Redesigning a minibinder against FlgB

The target was flagellar basal body rod protein FlgB, from Actinomycetota.

Target sequence: MNAIGDTTMRGLEYALDGMKARMDVHANNLTNANTPGFRSARVDFESNLKQALASRDKDLDRTPGPQVKNAMGLADAQGNTVSLETEMTELMKANLMQRTLVNAYNFKVGVLRAAITGR

Starting binder sequence: MSSDEDKELLKKLVDALKNIANNDGDDEDAEEFQEKLADFIEVLPSGDDFEEVDELFEELIFSFVIVFAKQQ

Modelled complex:
């Protein structure tokens, strides 16, 4: 009998946290699209997740969280690396991913509820 | 699935995953995601086996997250 917080649920929670961090960073980039000297950032969490899932423990609680890194981009005359089109595209992709992950989470909760209640 | 709401949620999820799979690249991670999606869809008509559905769902979701979370 699976408890709330099994490996799939923990992986979904980790990915949702990663997507929230990614969305926040891209929103911050957009807010600073005209800030002289601002360098856009991005969030990586894929490699940490792949490594954790490959381990015997699958201990996502001890896996390093999402890491913020400087994005590589051409600076404009003001030293700003933000690409408005890129940031908007990344936010749209992250929103789709977040909604898909929320749907997956809710589906899994429904499966667990059915198993627990026997209905 | 035990309710119309659960079936609609599943349909929305599968539709979203199919759309994403059509836009994936051709690398090893993308091929694995597409394979796991096909495996999961195949089991849905007989979805009375919660253990099989749950196992295939786990494999599908982790392959999806890896593909989508990649730095591109």

All structures and binding effects described here were predicted by computation, and none was measured.

Trial 1. With p.Asp29Arg, in the binder's second helix, the design ranked about the same as the starting sequence. Asp29 had formed a salt bridge with target Lys50 while sitting near the like-charged Glu46. Arginine made no steady target contact, so losing an attraction and a repulsion together may have evened out. The starting design remained the template, the running best on which each trial was built.

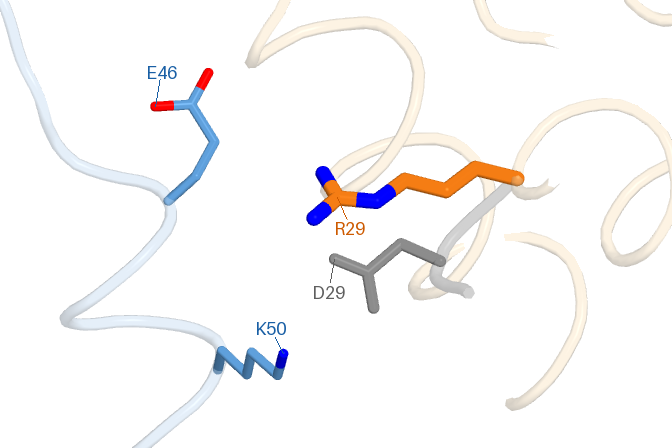
p.Asp29Arg near target Glu46 and Lys50, with the old side chain gray, the new one orange and target residues blue. In every panel, a dashed line is a polar contact in that particular model; the text follows the consensus of the predictions, so the two can differ.

Trial 2. The predicted effect of p.Ile20Val, in the first helix, was negative. Ile20 had packed against target Leu96, and the variant could not be placed on FlgB with confidence. Valine is one carbon shorter and may have fallen short of that hydrophobic partner.

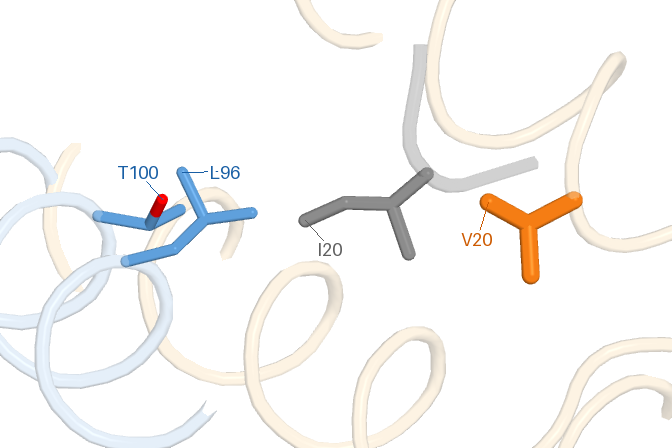
p.Ile20Val laid onto the template's pose, with target Leu96 and Thr100.

Trial 3. At the binder's C-terminal tip, p.Gln72Asn ranked higher and became the template. Gln72 had only grazed target Glu90, and the shorter asparagine had no lasting partner. These contacts did not explain the gain.

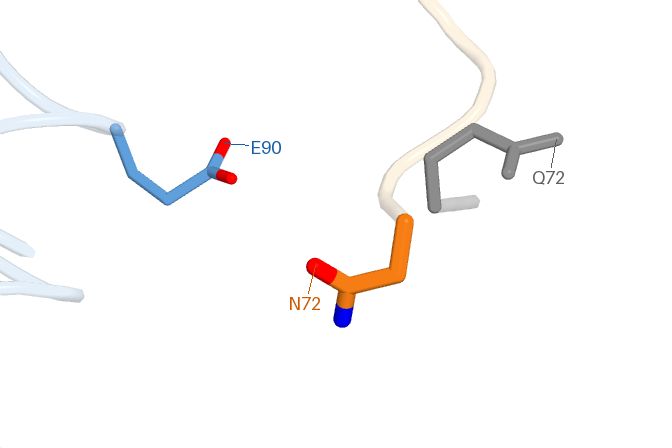
p.Gln72Asn with target Glu90.

Trial 4. Together, p.Ile66Leu and p.Gln71Asp in the third helix were expected to reduce affinity. Ile66 had rested against target Glu46 and Lys50, while Gln71 had packed on Arg22 and Arg42 and hydrogen-bonded to His26 and Glu90. No reliable pose emerged. A shorter, negative side chain near Glu90 could have been unfavorable, but neither substitution was tested alone.

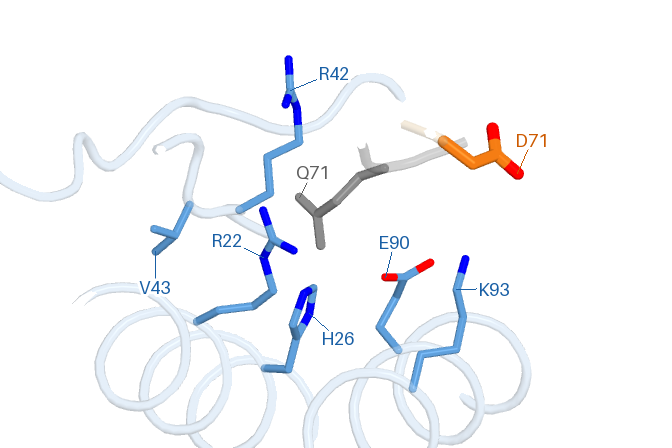
p.Gln71Asp with target Arg22, His26, Arg42 and Glu90.

Trial 5. The third-helix pair p.Glu58Asp and p.Lys70Glu ranked lower. Binder Glu58 had packed on target Thr7 and Thr8 and formed a salt bridge with the target's own Lys58; binder Lys70 had lain against target Glu46. The variant's placement was uncertain. Aspartate may have lacked the reach for the bridge, or Glu70 may have repelled Glu46.

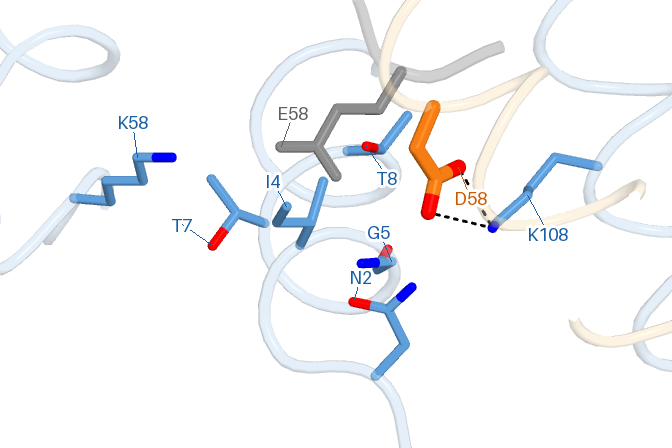
p.Glu58Asp with target Thr7, Thr8 and Lys58.

Trial 6. For p.Asp54Gln, also in the third helix, the predicted effect was strongly negative. Asp54 had formed a salt bridge with target Lys108, and without it the model found no convincing complex. Glutamine can hydrogen-bond but carries no charge, suggesting that the charge pair helped anchor the helix.

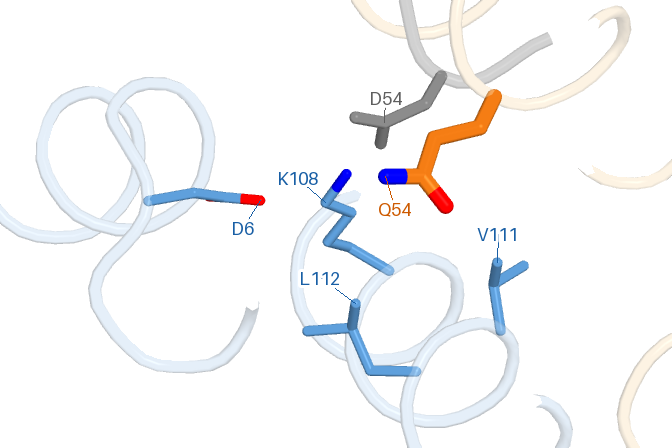
p.Asp54Gln with target Lys108 and Val111.

Trial 7. Combining p.Lys70Glu with p.Gln71Asn was expected to reduce affinity sharply, and left the pose unresolved. Glutamate put a negative charge where Lys70 had met target Glu46. Asparagine kept the amide of Gln71 but shortened it, perhaps too much to reach target His26 and Glu90. Either could have been responsible.

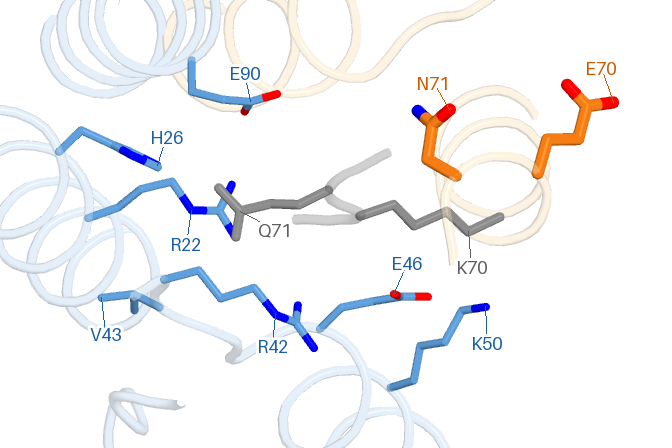
p.Lys70Glu and p.Gln71Asn laid onto the template's pose, with target His26, Glu46 and Glu90.

Trial 8. Midway along the third helix, p.Phe62Leu ranked lower. The phenylalanine ring had covered target Thr7, Thr8, Gly11 and Leu53, and the variant had no dependable pose. In this template's arrangement, the smaller leucine may have left too much of that patch uncovered.

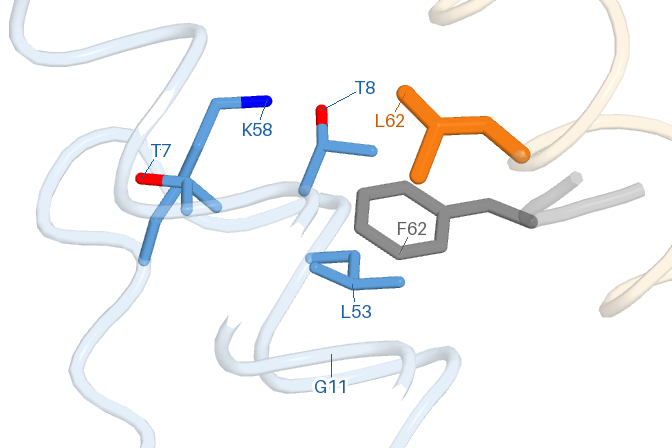
p.Phe62Leu with target Thr7, Thr8, Gly11 and Leu53.

Trial 9. Late in the third helix, p.Phe68Tyr had a large negative predicted effect. Phe68 had packed against target Lys93, Leu96 and Met97, with a backbone hydrogen bond to Arg22. The tyrosine variant could not be docked confidently. Its added hydroxyl may have lacked room or a polar partner in those largely greasy surroundings.

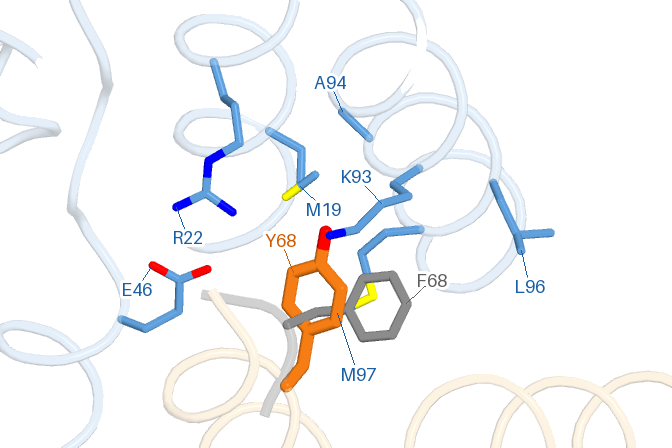
p.Phe68Tyr with target Arg22, Lys93, Leu96 and Met97.

Trial 10. The pair p.Leu13Ile and p.Val65Leu, in the first and third helices, was expected to enhance affinity and became the template. The pose shifted. Binder residue 13 moved from target Ala104 to Asn103, and residue 65 left Ala15, Leu49 and Met97 for Gly11, where the absence of a side chain may have made room for leucine. Binder Ala16, Ile20 and Asp54 gained packing on target Thr100, Met97 and Val111, respectively. Binder Asp29 moved clear of target Glu46, and Phe62 lost its contact with target Gly11. Neither substitution could be credited alone.

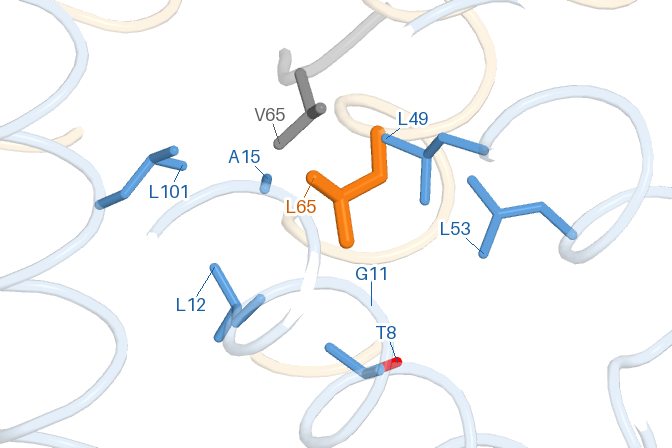
p.Val65Leu with target Gly11, Ala15 and Leu49.

Trial 11. With p.Phe57Tyr and p.Lys70Glu, the design ranked far lower. In the third helix, Phe57 had nestled against target Ala104, Phe107 and Lys108, and Lys70 now lay against target Lys50. No trustworthy pose was found. Burying a hydroxyl at position 57 could have been costly, but Glu70 had also appeared in two earlier losing pairs, so the cause stayed open.

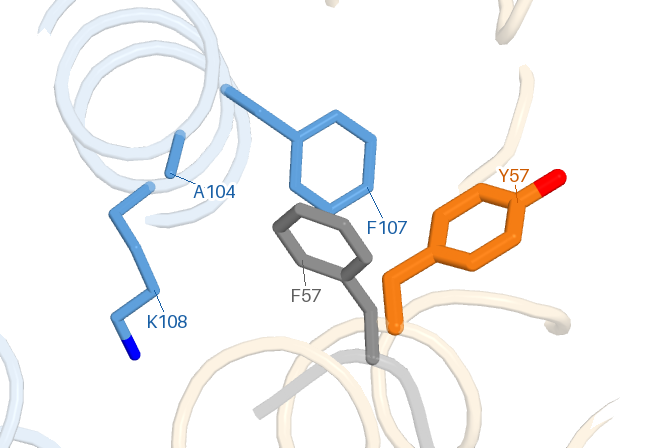
p.Phe57Tyr with target Ala104, Phe107 and Lys108.

Trial 12. The substitution p.Leu65Gln was expected to reduce affinity greatly. Leu65 had packed on target Gly11, and with glutamine there the binding arrangement became uncertain. A polar amide pays to shed its water, and this nonpolar spot probably offered little in return.

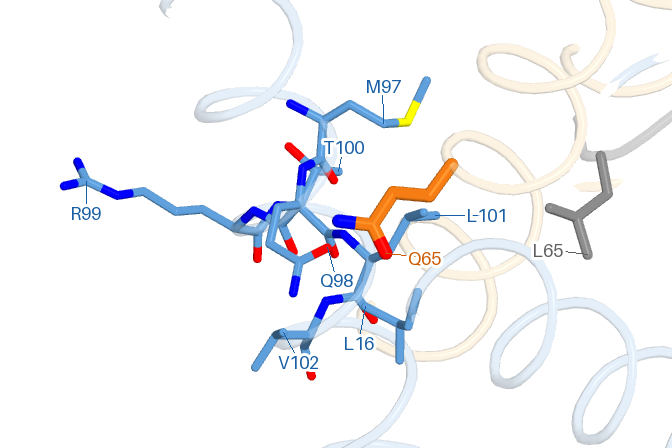
p.Leu65Gln laid onto the template's pose, with target Met97, Thr100 and Leu101.

Trial 13. Tried on the current template, p.Phe68Tyr had a positive predicted effect and was carried forward. Phe68 had by now settled against target Phe45, Glu46, Leu49 and Met97. Tyrosine packed on Met19, Glu46 and Met97 and hydrogen-bonded to Arg22 and Glu46, although binder Asn72 lost its own hydrogen bond to Glu46. The contrast with trial 9 suggested that the shifted pose had brought polar partners within reach of the hydroxyl.

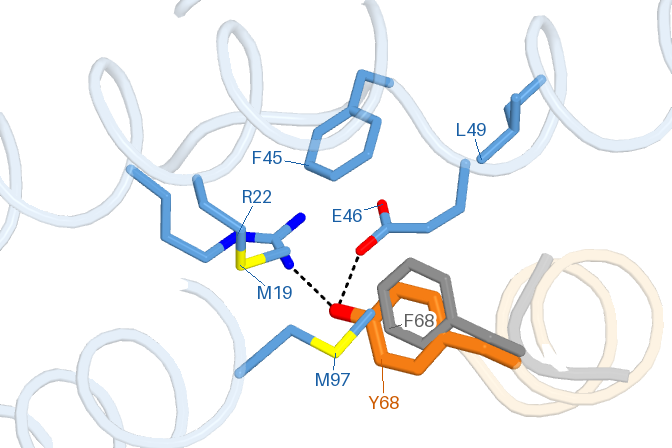
p.Phe68Tyr with target Met19, Arg22, Glu46 and Met97.

Trial 14. A design carrying p.Glu55Leu and p.Leu65Glu ranked far lower and had no well-defined pose. Glu55, in the third helix, had made no steady target contact, whereas Leu65 had sat on target Gly11. Burying a charge at position 65 seemed the likelier problem, in line with the glutamine result, though this trial did not isolate it.

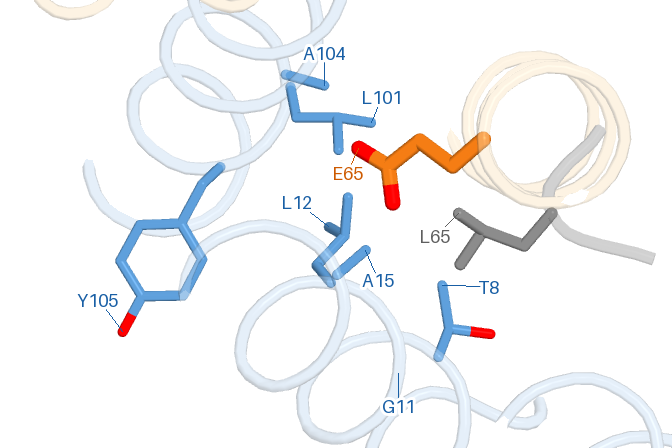
p.Leu65Glu laid onto the template's pose, with target Gly11, Leu12 and Ala15.

Trial 15. Back in the first helix, the predicted effect of p.Ile13Met was strongly negative. Ile13 had packed against target Asn103, and the methionine variant could not be positioned reliably. Both leucine and isoleucine had been accommodated here, so the site may have preferred a compact, branched side chain to a long, flexible one.

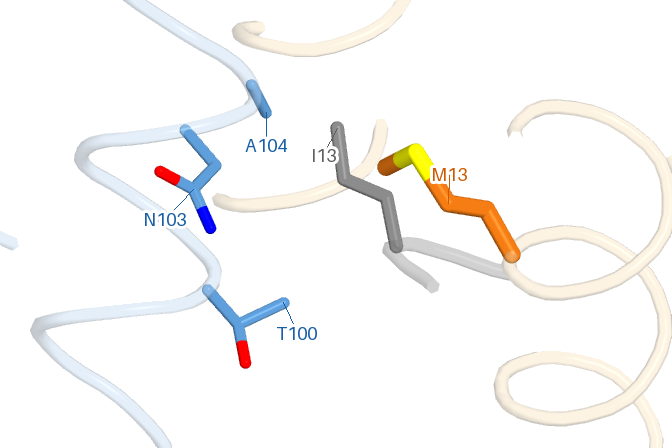
p.Ile13Met laid onto the template's pose, with target Thr100, Asn103 and Ala104.

Trial 16. Pairing p.Asp54Asn with p.Phe62Leu was expected to reduce affinity substantially. Asp54 had held its salt bridge with target Lys108 and packed on Val111, while Phe62 now touched target Ile4 and Leu53. The model did not settle on a pose. Asparagine resembles aspartate in shape but is neutral, so the lost charge was a suspect, as in trial 6.

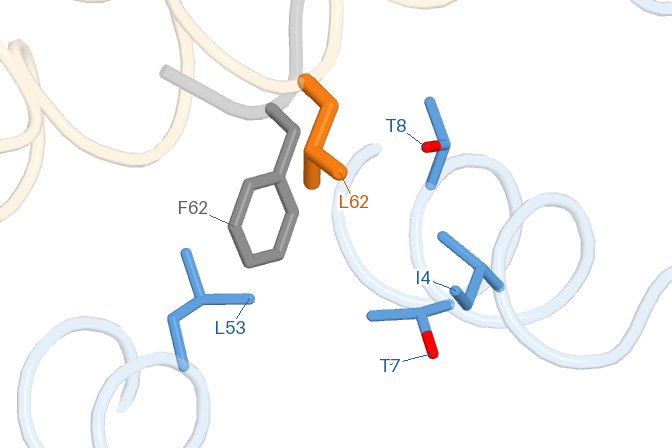
p.Phe62Leu with target Ile4, Thr7, Thr8 and Leu53.

Trial 17. On its own, p.Phe62Leu ranked higher and became the template. Where the ring had packed on target Ile4 and Leu53, leucine merely brushed these and Thr7 and Thr8. Binder Ile13 gained target Ala104, and Glu58 rearranged, gaining a backbone hydrogen bond to target Thr8 and packing on Lys108 while losing a hydrogen bond to Gly5. Binder Leu17 lost target Thr100. Unlike in trial 8, the ring no longer covered target Gly11, which may have made it dispensable. This result also pointed to p.Asp54Asn as the liability in trial 16.

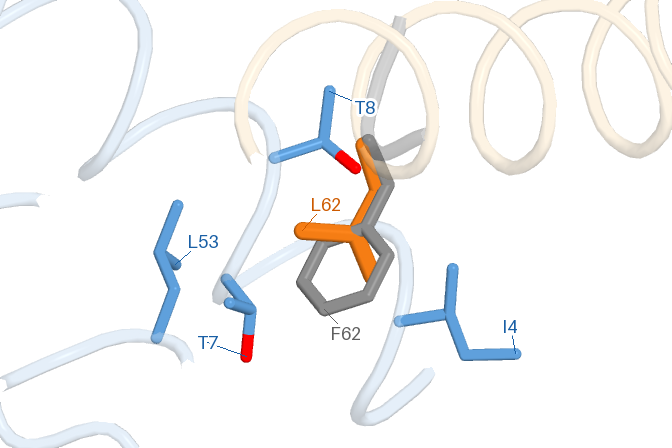
p.Phe62Leu beside target Ile4, Thr7, Thr8 and Leu53.

Trial 18. The neighboring substitutions p.Glu58Ala and p.Glu59Arg ranked far lower. Glu58 had packed on target Gly5, made the backbone hydrogen bond to Thr8 and formed a salt bridge with Lys108; Glu59 had leaned on Ile4. No credible complex was obtained. Alanine could not make the bridge, and arginine added positive charge near target Lys108, but their effects could not be separated.

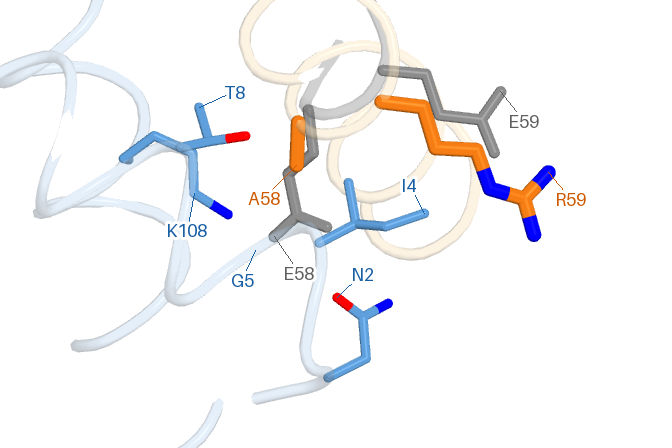
p.Glu58Ala and p.Glu59Arg laid onto the template's pose, with target Ile4, Gly5, Thr8 and Lys108.

Trial 19. The combination of p.Ala16Gly, in the first helix, and p.Phe50Leu, in the third, was expected to enhance affinity and was kept. Ala16 had packed on target Thr100, whereas glycine only skimmed Leu96 and Thr100, and binder Leu17 regained its contact with Thr100. Leu50 preserved the ring's packing on target Phe107 and Val111. Smaller side chains may have let the helices sit more snugly, though neither change was isolated.

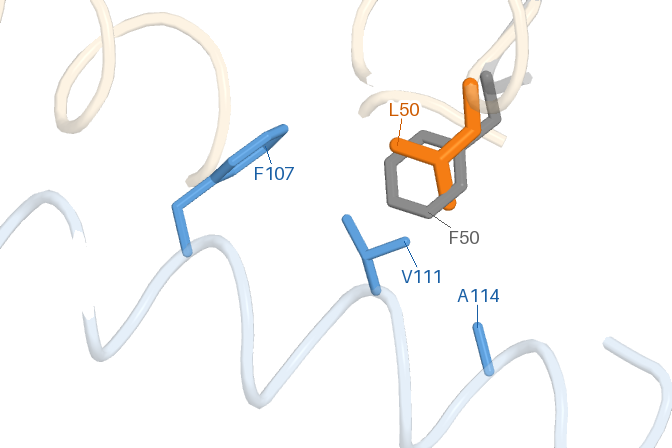
p.Phe50Leu with target Phe107, Val111 and Ala114.

The design from trial 19 was the best overall, ranking far higher than the start and with a confidently predicted interface. It carried p.Leu13Ile, p.Ala16Gly, p.Phe50Leu, p.Phe62Leu, p.Val65Leu, p.Phe68Tyr and p.Gln72Asn.

Final binder sequence: MSSDEDKELLKKIVDGLKNIANNDGDDEDAEEFQEKLADFIEVLPSGDDLEEVDELFEELILSFLIVYAKQN

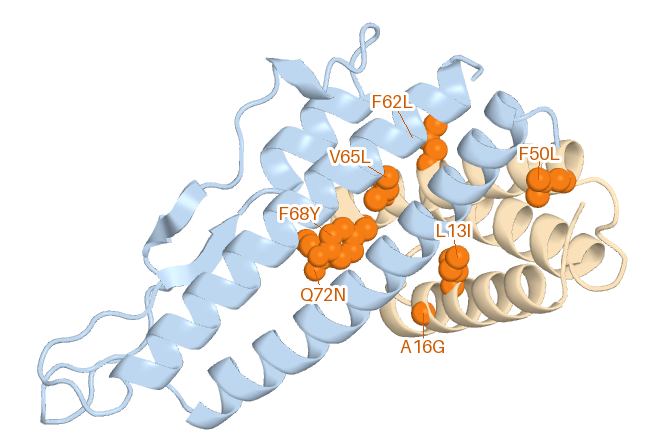
The final complex, with the target pale blue, the binder pale orange and side chains that differ from the start as orange spheres.

For FlgB, the predictions favored a hydrophobic face built from the binder's first and third helices. In the first, Leu9, Leu10, Ile13, Leu17 and Ile20 lay along the target helix from Leu96 to Phe107. In the third, Leu50 and Phe57 met target Phe107, Ile61 met Thr8 and Leu12, Phe64 met Met97, and Leu65 covered Gly11. Many of these were never varied, so their role was inferred from contacts alone.

The favored polar contacts were acidic side chains at binder positions 54 and 58, both paired with target Lys108, and a tyrosine at 68, hydrogen-bonded to target Arg22 and Glu46. That tyrosine, like leucine at 62, helped only in the shifted pose.

The predictions argued against neutralizing Asp54, putting a polar or charged residue at 65, shortening Ile20 or placing methionine at 13. Changes to Phe57, Glu58, Lys70 and Gln71 also fared poorly, but only ever in pairs, so keeping those residues was the cautious choice.